Engineer: Arginine stands out at this site, recurring along the helices of our target, the periplasmic heavy metal sensor from Accumulibacter sp.

The target sequence is: MNWKISPRHALFALLLSFGASGPLLAAPPDCCPPGGALEHRAGHVLRELSRLHDELKLNPQQEALWQEASRFSREGMDAMRTQMRGQRAAALSMLSQPNADLRAIVTQMDEAREAGRKQREANRERWLQVYDSLDVAQKEKARLFVKSRIEKMDGGGRFDRPRR

The starting minibinder is: SGGSILEAIEEREDAFYDFIWQSMIIAALAKKQGKSKAEIRKILNQLAEMYAGANLDPEEVEAQINYVINED

Predicted complex (target, then binder):
């Protein structure tokens, strides 16, 4: 059956488990360098991309495209982190109220998911521009890199998606 | 065709961002209720189990849990 419940249902179930909390803080200030899953992923991706970059031996025109894709990806990640902090702050503020508007909170979660999807689409387009600039031998190296990353995302097993 | 693989990747990414968002909220609420770090980790592990079918990267999940527990 389902390998997961809907993200909306997961949020509701966990909120009910805590009960309606009393007043929530204003969103805490982010006083430290970001960590967590996004920063962990960024570090890993940068190392893998550095290896590919070295292997490709880019000419100056290809290098300019690579640097633009890299910059775009970094700026997109930073923008996403800022947006998620703002959305978290808004959700916590709503939850501090006695009549918390759960519909609005679910809408904010859906908006965050959609924003992430749009950012991933834009990132893919910039990296495809790099790929299109590569010669045949370079494209084969990039293809093998992508294949390896997909296999790694499958956790060393199969990348299967249950039907439903 | 490649559409099937891309759909699976996009669903995994949606779940990844949902997990990040929910872990931040749940940890903040649990801290407000005075839960200890160990109690918060248990709750977040339960959240992670709800995402077991999404094939999230266990290292990224653990990094997120450690981050939100220790974030003040």
């Amino acid at each position: 059956m389902n390998w997961k419940i809907s993200p909306r249902h997961a949020l509701f179930a966990l909120l009910l488990s805590f009960g309606a909390s009393g007043p929530l803080l204003a969103a805490p200030p982010d006083c430290c360098p970001p960590g967590g899953a996004l920063e962990h992923r960024a570090g890993h991706v940068l190392r893998e991309l550095s290896r590919l970059h070295d292997e490709l031996k880019l000419n100056p025109q290809q290098e300019a495209l690579w640097q633009e894709a890299s910059r775009f990806s970094r700026e997109g990640m930073d923008a996403m982190r800022t947006q998620m902090r703002g959305q978290r702050a808004a959700a916590l503020s709503m939850l501090s109220q006695p009549n918390a508007d759960l519909r609005a909170i679910v809408t904010q979660m859906d908006e965050a998911r959609e924003a992430g999807r749009k950012q991933r689409e834009a990132n893919r387009e910039r990296w495809l521009q790099v790929y299109d600039s590569l010669d045949v031998a370079q494209k084969e190296k990039a293809r093998l890199f992508v294949k390896s990353r997909i296999e790694k995302m499958d956790g060393g097993g199969r990348f299967d998606r249950p039907r439903r | 065709s490649g559409g099937s693989i891309l759909e699976a990747i996009e669903e995994r990414e949606d779940a990844f961002y949902d997990f990040i968002w929910q872990s931040m909220i749940i940890a903040a609420l649990a801290k407000k209720q005075g839960k200890s770090k160990a109690e918060i980790r248990k709750i977040l592990n339960q959240l992670a189990e709800m995402y077991a079918g999404a094939n999230l990267d266990p290292e990224e999940v653990e990094a997120q849990i450690n981050y939100v527990i220790n974030e003040d």

What kind of evidence do we have?

Analyst: Every structure and outcome here comes from computation, with no experimental measurement. Each design is built on, and compared with, the best so far, called the reference.

Engineer: What does p.Ile20Leu/p.Met50Glu do to the starting binder?

Analyst: Predicted affinity is about the same, so neither swap is kept. In binder helix 1, Leu20 retains the target's Leu38 and Met84 but loses Ala37. In helix 2, Glu50 gives up methionine's hydrophobic contacts with target Ala10 and Leu14, which appear dispensable.

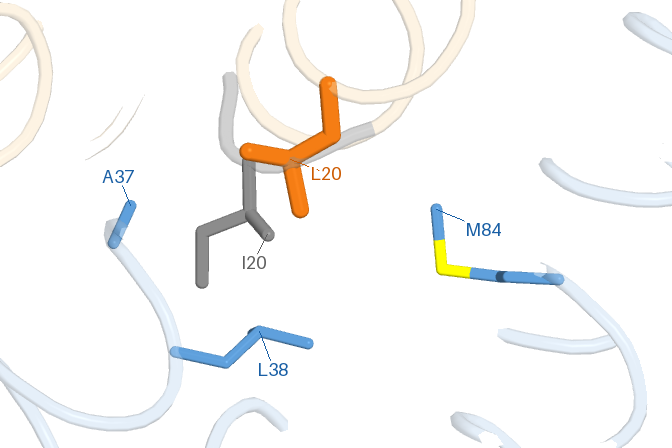
The p.Ile20Leu swap beside Ala37, Leu38 and Met84, with the old side chain gray, the new one orange and target residues blue. Throughout, dashed lines are the polar contacts of just the one model drawn; the text counts only contacts that most of the models share.

Engineer: And p.Trp21Phe/p.Gln64Glu?

Analyst: This is a far better predicted binder and becomes the reference. In helix 1, Trp21 lay against the target's Ala91 and Met109. As the binder resettles, the smaller Phe21 nestles among Met84, Gln87, Arg88, Gln108, Met109 and Ala112. In helix 3, Glu64 keeps glutamine's hydrogen bond to the target's Ala37 backbone and adds a salt bridge to Arg81. Either ring fit or charge pairing could account for the gain.

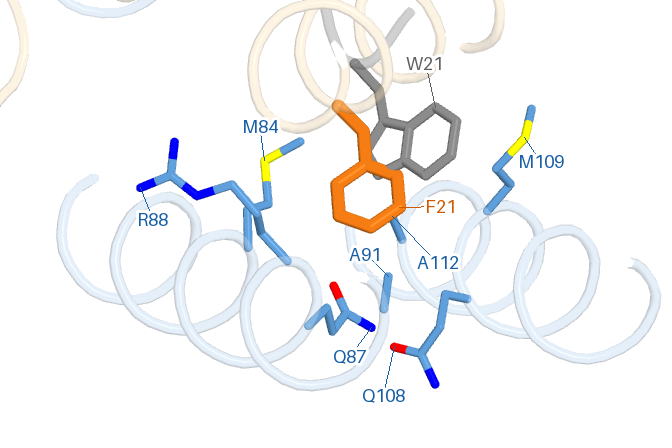
The p.Trp21Phe swap with target Met84, Gln87, Arg88, Ala91 and Met109.

Engineer: How does p.Tyr17Pro/p.Ile20Met fare?

Analyst: Predicted affinity falls sharply, and no reliable binding arrangement emerges. Binder Tyr17 had covered the target's Met80, Met84 and Gly116, while Ile20 met Ala37, Leu38 and Met84. Proline removes the ring and a backbone hydrogen bond midway along helix 1, making it the likelier cause, though the swaps are not separated.

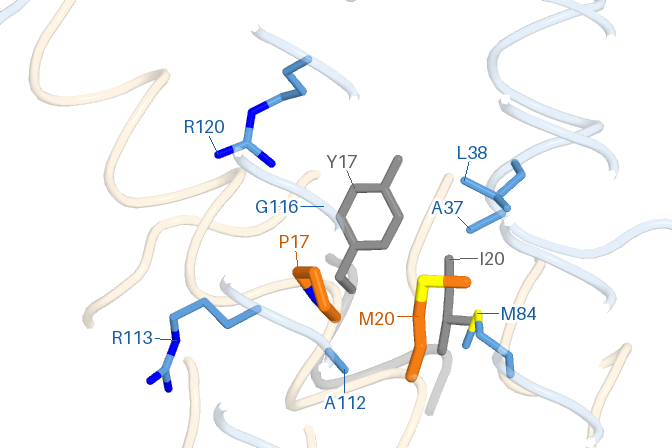
The p.Tyr17Pro/p.Ile20Met swaps with target Ala37, Leu38, Met84 and Gly116.

Engineer: What about p.Glu7Asp, early in helix 1?

Analyst: Predicted affinity holds level, and the reference stands. Neither acid has a lasting contact with the target. Binder Glu10 pairs with target Arg124 as the chains adjust, without evident benefit.

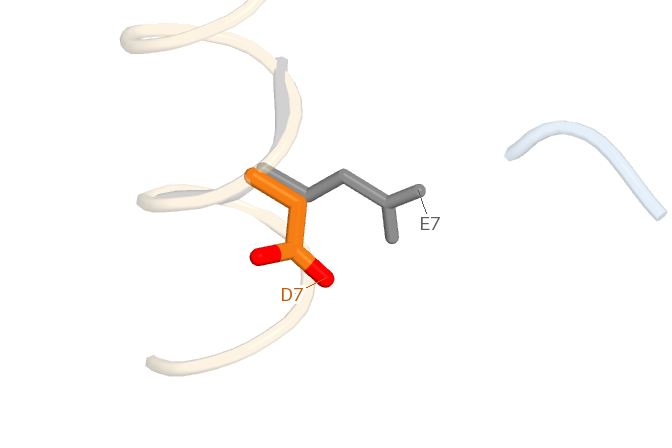
The p.Glu7Asp swap, with the old binder overlaid on the new pose and no target residue near enough to draw.

Engineer: And its neighbors, with p.Ile5Gln/p.Leu6Phe?

Analyst: The design is neither a better nor a poorer predicted binder, and is set aside. Gln5 loses isoleucine's faint touch on target Ile150. Leu6 met the target's His9 and Phe12, whereas Phe6 meets only Phe12. This end of the helix seems to contribute little.

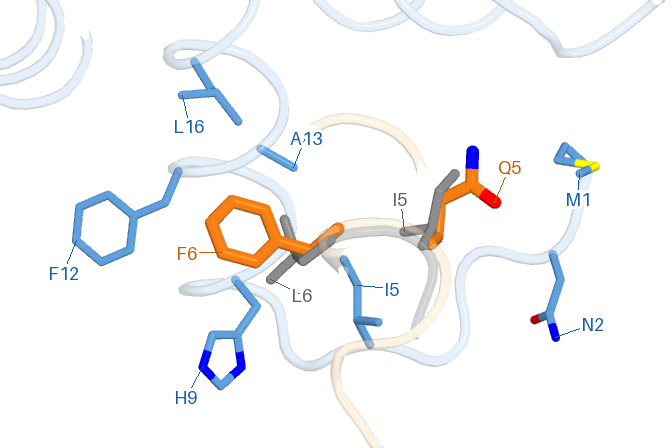
The p.Ile5Gln/p.Leu6Phe swaps near target His9 and Phe12.

Engineer: What happens with p.Glu59Met in helix 3?

Analyst: There is no real change in predicted affinity, so Glu59 stays. It only grazes the target's His40, and methionine likewise just brushes Pro23, His40 and His44, probably too lightly for its hydrophobicity to matter.

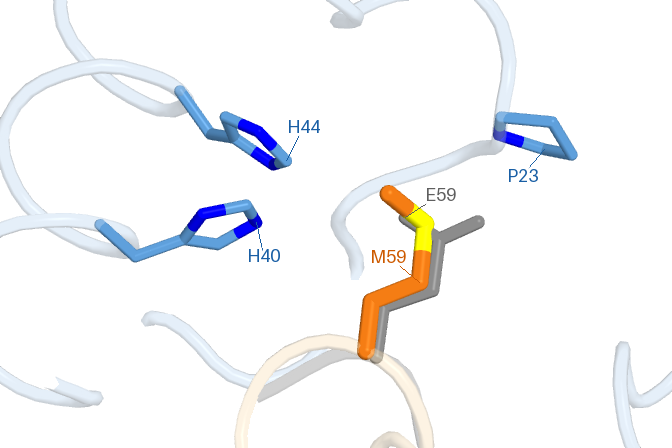
The p.Glu59Met swap near target Pro23, His40 and His44.

Engineer: What comes of p.Met24Asp/p.Glu64Gln?

Analyst: It is a poorer predicted binder, and both swaps are dropped. In helix 1, Met24 lay along the target's Met84, Arg85 and Arg88. Asp24 forms a salt bridge with Arg88 but loses the other two, and binder Phe21 slips off Met84 and Arg88. Gln64 forfeits the bridge to target Arg81. The new charge pair apparently cannot repay these combined losses.

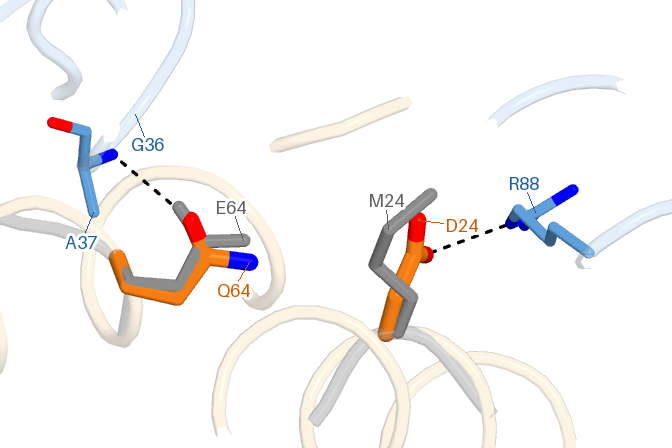
The p.Met24Asp/p.Glu64Gln swaps with target Gly36, Ala37 and Arg88, the old binder overlaid on the new pose.

Engineer: And p.Ala63Ser/p.Glu71Lys?

Analyst: Predicted affinity falls a long way, so the reference remains. In helix 3, Ser63 stays against the target's His40 and turns alanine's contact with Gly36 into a hydrogen bond to its backbone. In the binder's tail, Lys71 loses glutamate's salt bridges to target Arg85 and Arg88, and binder Met24 also loses contacts. Reversing a charge beside arginines is the plausible cause, though it is not tested alone.

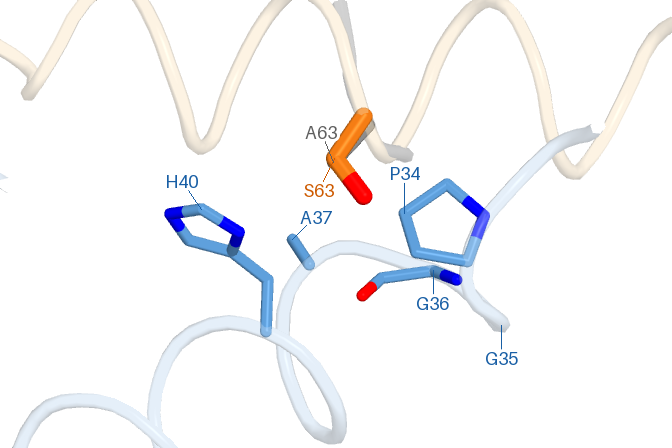
The p.Ala63Ser swap beside target Gly36, Ala37 and His40.

Engineer: How about p.Leu6Pro?

Analyst: Predicted affinity hardly moves, and Leu6 is retained. Proline gives up leucine's contacts with the target's His9 and Phe12. So near the start of helix 1, it probably disturbs little backbone hydrogen bonding.

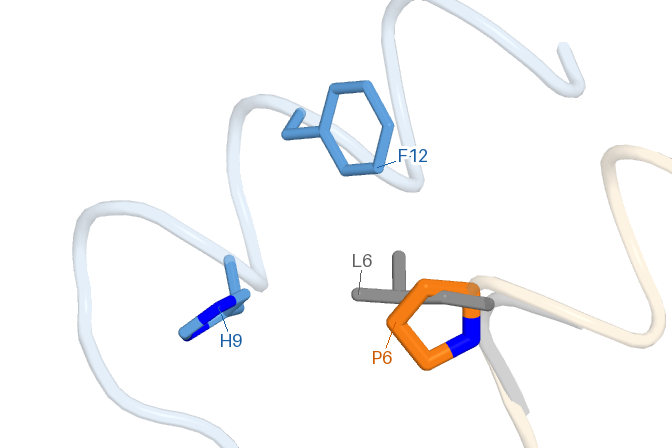
The p.Leu6Pro swap near target His9 and Phe12.

Engineer: What does p.Ile25Phe do, farther along that helix?

Analyst: Predicted affinity rises, making this the new reference. Ile25 only skimmed the target's Arg88, Ala91, Leu92 and Leu95, whereas Phe25 rests firmly against Ala91, Leu92 and Met109. The longer, flat side chain seems to fill a hydrophobic patch that isoleucine hardly reached, outweighing a lost salt bridge between binder Glu10 and target Arg120.

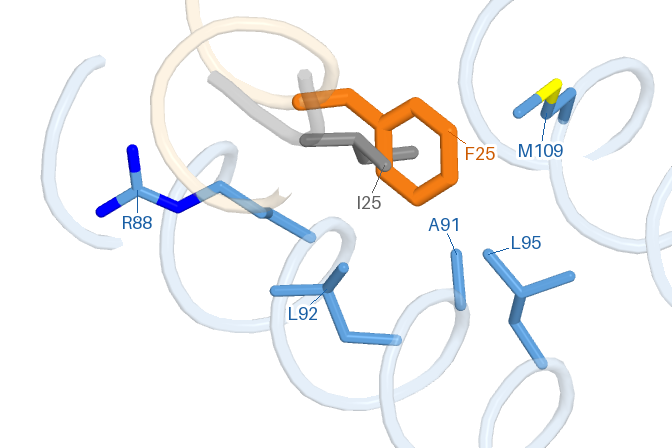
The p.Ile25Phe swap among target Arg88, Ala91, Leu92, Leu95 and Met109.

Engineer: And p.Glu7Asp on this reference?

Analyst: Predicted affinity is again essentially unchanged, and the swap is not kept. The shorter acid loses only a glancing contact with target Asn2.

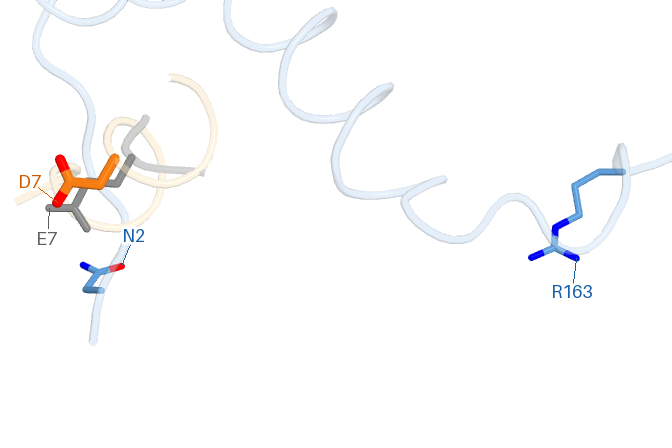
The p.Glu7Asp swap near target Asn2 and Arg163.

Engineer: What about p.Glu60Tyr in helix 3?

Analyst: It is a comparable predicted binder, so Glu60 stays. Its salt bridge with target Arg41 gives way to a ring lying against Ala37, His40 and Arg41, while binder Tyr17 gains a hydrogen bond to Arg41. These contacts may roughly replace the charge pair.

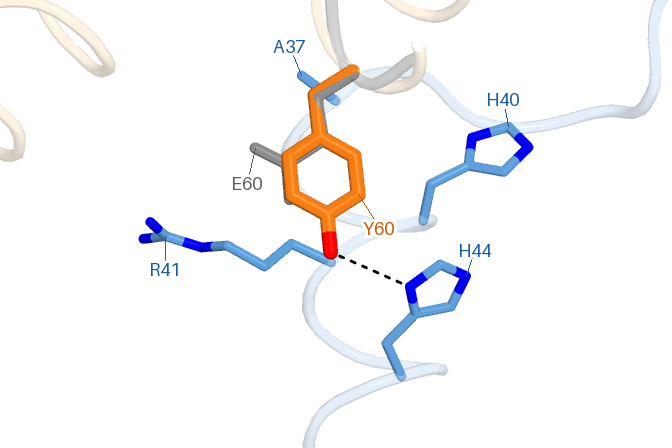
The p.Glu60Tyr swap with target Ala37, His40 and Arg41, the old binder overlaid on the new pose.

Engineer: How does p.Phe21Leu compare?

Analyst: Predicted affinity falls, and phenylalanine is retained. Its ring touches the target's Met84, Gln87, Arg88 and Met109, while leucine reaches just Met84 and Ala112. Hydrophobicity alone seems insufficient, and the pocket appears to suit a ring of phenylalanine's size.

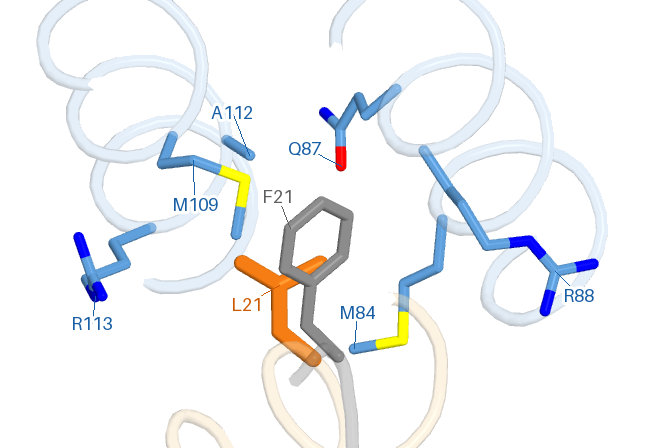
The p.Phe21Leu swap among target Met84, Gln87, Arg88, Met109 and Ala112.

Engineer: And a charge reversal, p.Glu7Arg?

Analyst: Predicted affinity stays about where it is, as does the reference. Arg7 loses the faint contact with target Asn2 and finds no stable partner. Charge probably matters little this far out on the rim.

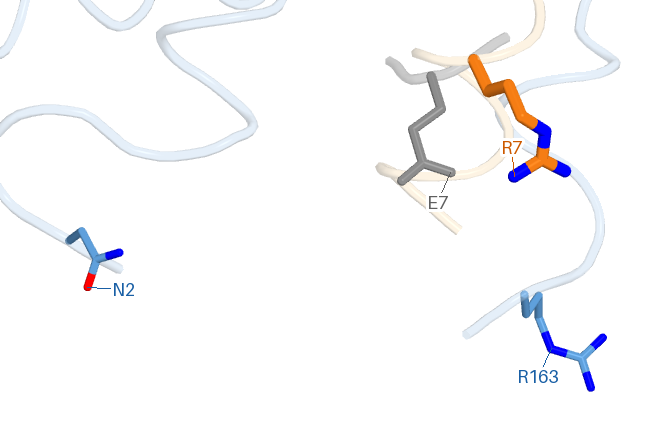
The p.Glu7Arg swap near target Asn2 and Arg163.

Engineer: What about the adjacent position, with p.Ala8Pro?

Analyst: That is a much poorer predicted binder and is discarded. Ala8's contact with target Phe159 disappears, and in the altered arrangement binder Phe25 leaves target Met109. Sitting deeper in helix 1 than position 6, this proline may distort the helix enough to displace distant contacts.

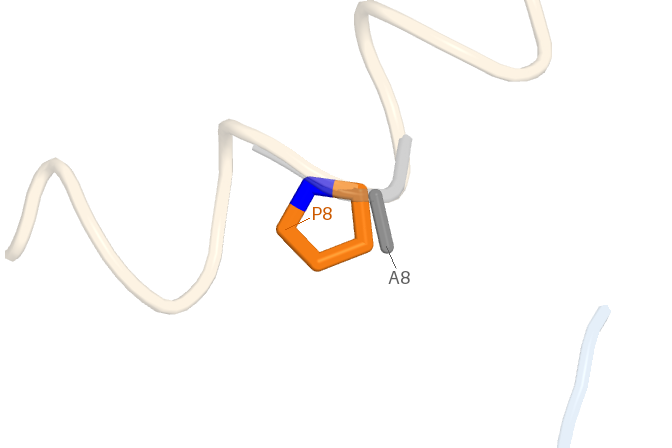
The p.Ala8Pro swap, with the old binder overlaid on the new pose and no target residue near enough to draw.

Engineer: What does a larger ring do, in p.Phe25Trp?

Analyst: Predicted affinity falls, so Phe25 stays. Tryptophan keeps the target's Ala91 and Met109 and adds Arg88 and Leu95, but loses Leu92, while binder Ala28 parts from Arg88. The extra bulk may push the helix out of its preferred position, so touching more residues need not help.

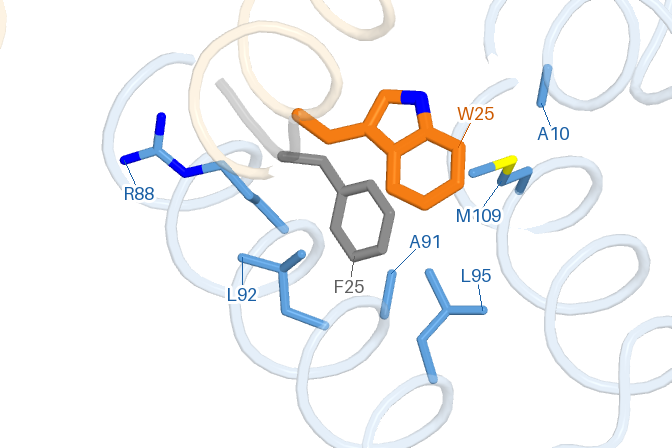
The p.Phe25Trp swap among target Arg88, Ala91, Leu92, Leu95 and Met109.

Engineer: And p.Ala8Met/p.Glu64Arg?

Analyst: Predicted affinity falls steeply, with no dependable model of the complex, and neither swap is kept. Binder Ala8 had touched target Phe159, and Glu64 had bonded to the Ala37 backbone and Arg81. Arg64 would plausibly repel Arg81, but crowding by Met8 could also contribute.

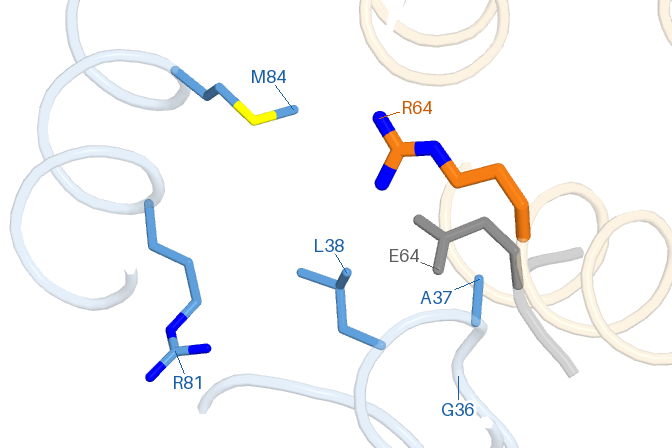
The p.Glu64Arg swap with target Gly36, Ala37, Leu38, Arg81 and Met84.

Engineer: How does p.Ile9Leu/p.Ala63Glu fare?

Analyst: It is a better predicted binder and becomes the reference. In helix 1, Leu9 trades isoleucine's contacts with the target's Ala13, Ile150 and Phe159 for Leu14 and Met153. In helix 3, Ala63 touched target Gly36 and His40, whereas Glu63 lies against Ala37 and hydrogen bonds to His40. Binder Glu60 also gains a hydrogen bond to the target's Ala20 backbone. Better hydrophobic fit and new polar contacts may both help, but their shares are unknown.

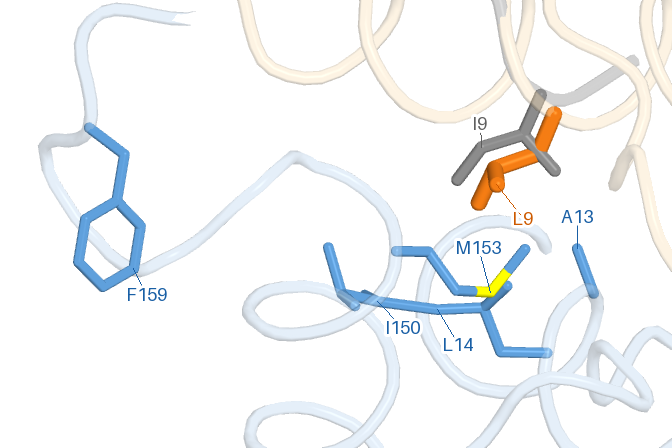
The p.Ile9Leu swap among target Ala13, Leu14, Ile150, Met153 and Phe159.

Engineer: Which design is best overall?

Analyst: That last one, which carries p.Ile9Leu/p.Trp21Phe/p.Ile25Phe/p.Ala63Glu/p.Gln64Glu. It is a far better predicted binder than the start, and its interface is modelled with confidence.

Its sequence is: SGGSILEALEEREDAFYDFIFQSMFIAALAKKQGKSKAEIRKILNQLAEMYAGANLDPEEVEEEINYVINED

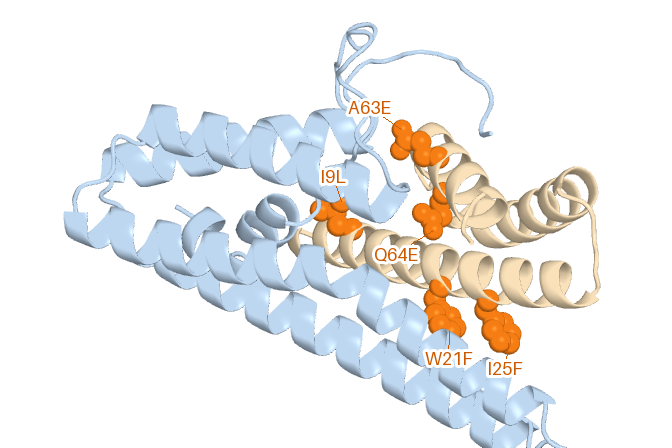
The whole final complex, with the target pale blue, the binder pale orange and side chains that differ from the start as orange spheres.

Engineer: So what does this target want from a binder?

Analyst: The predictions favor an unbroken helix with a hydrophobic face, flanked by acids. Binder Phe16, Tyr17, Ile20, Phe21, Met24 and Phe25 cover the target's Leu38, Met80, Met84, Ala91, Leu92 and Met109. Single swaps give the clearest evidence: phenylalanine outdoes leucine at 21, and both isoleucine and tryptophan at 25.

Around that core, binder Glu10, Glu13, Asp14 and Asp18 pair with target arginines. Paired swaps suggest keeping Glu64 opposite the target's Arg81, Glu71 opposite Arg85 and Arg88, and Glu63 opposite His40, along with leucine at binder position 9. Binder positions 5 to 7, 50, 59 and 60 tolerate the changes tried. The predictions argue against proline at 8 and, less certainly because those swaps come in pairs, against proline at 17, aspartate at 24 and positive charge at 64 or 71.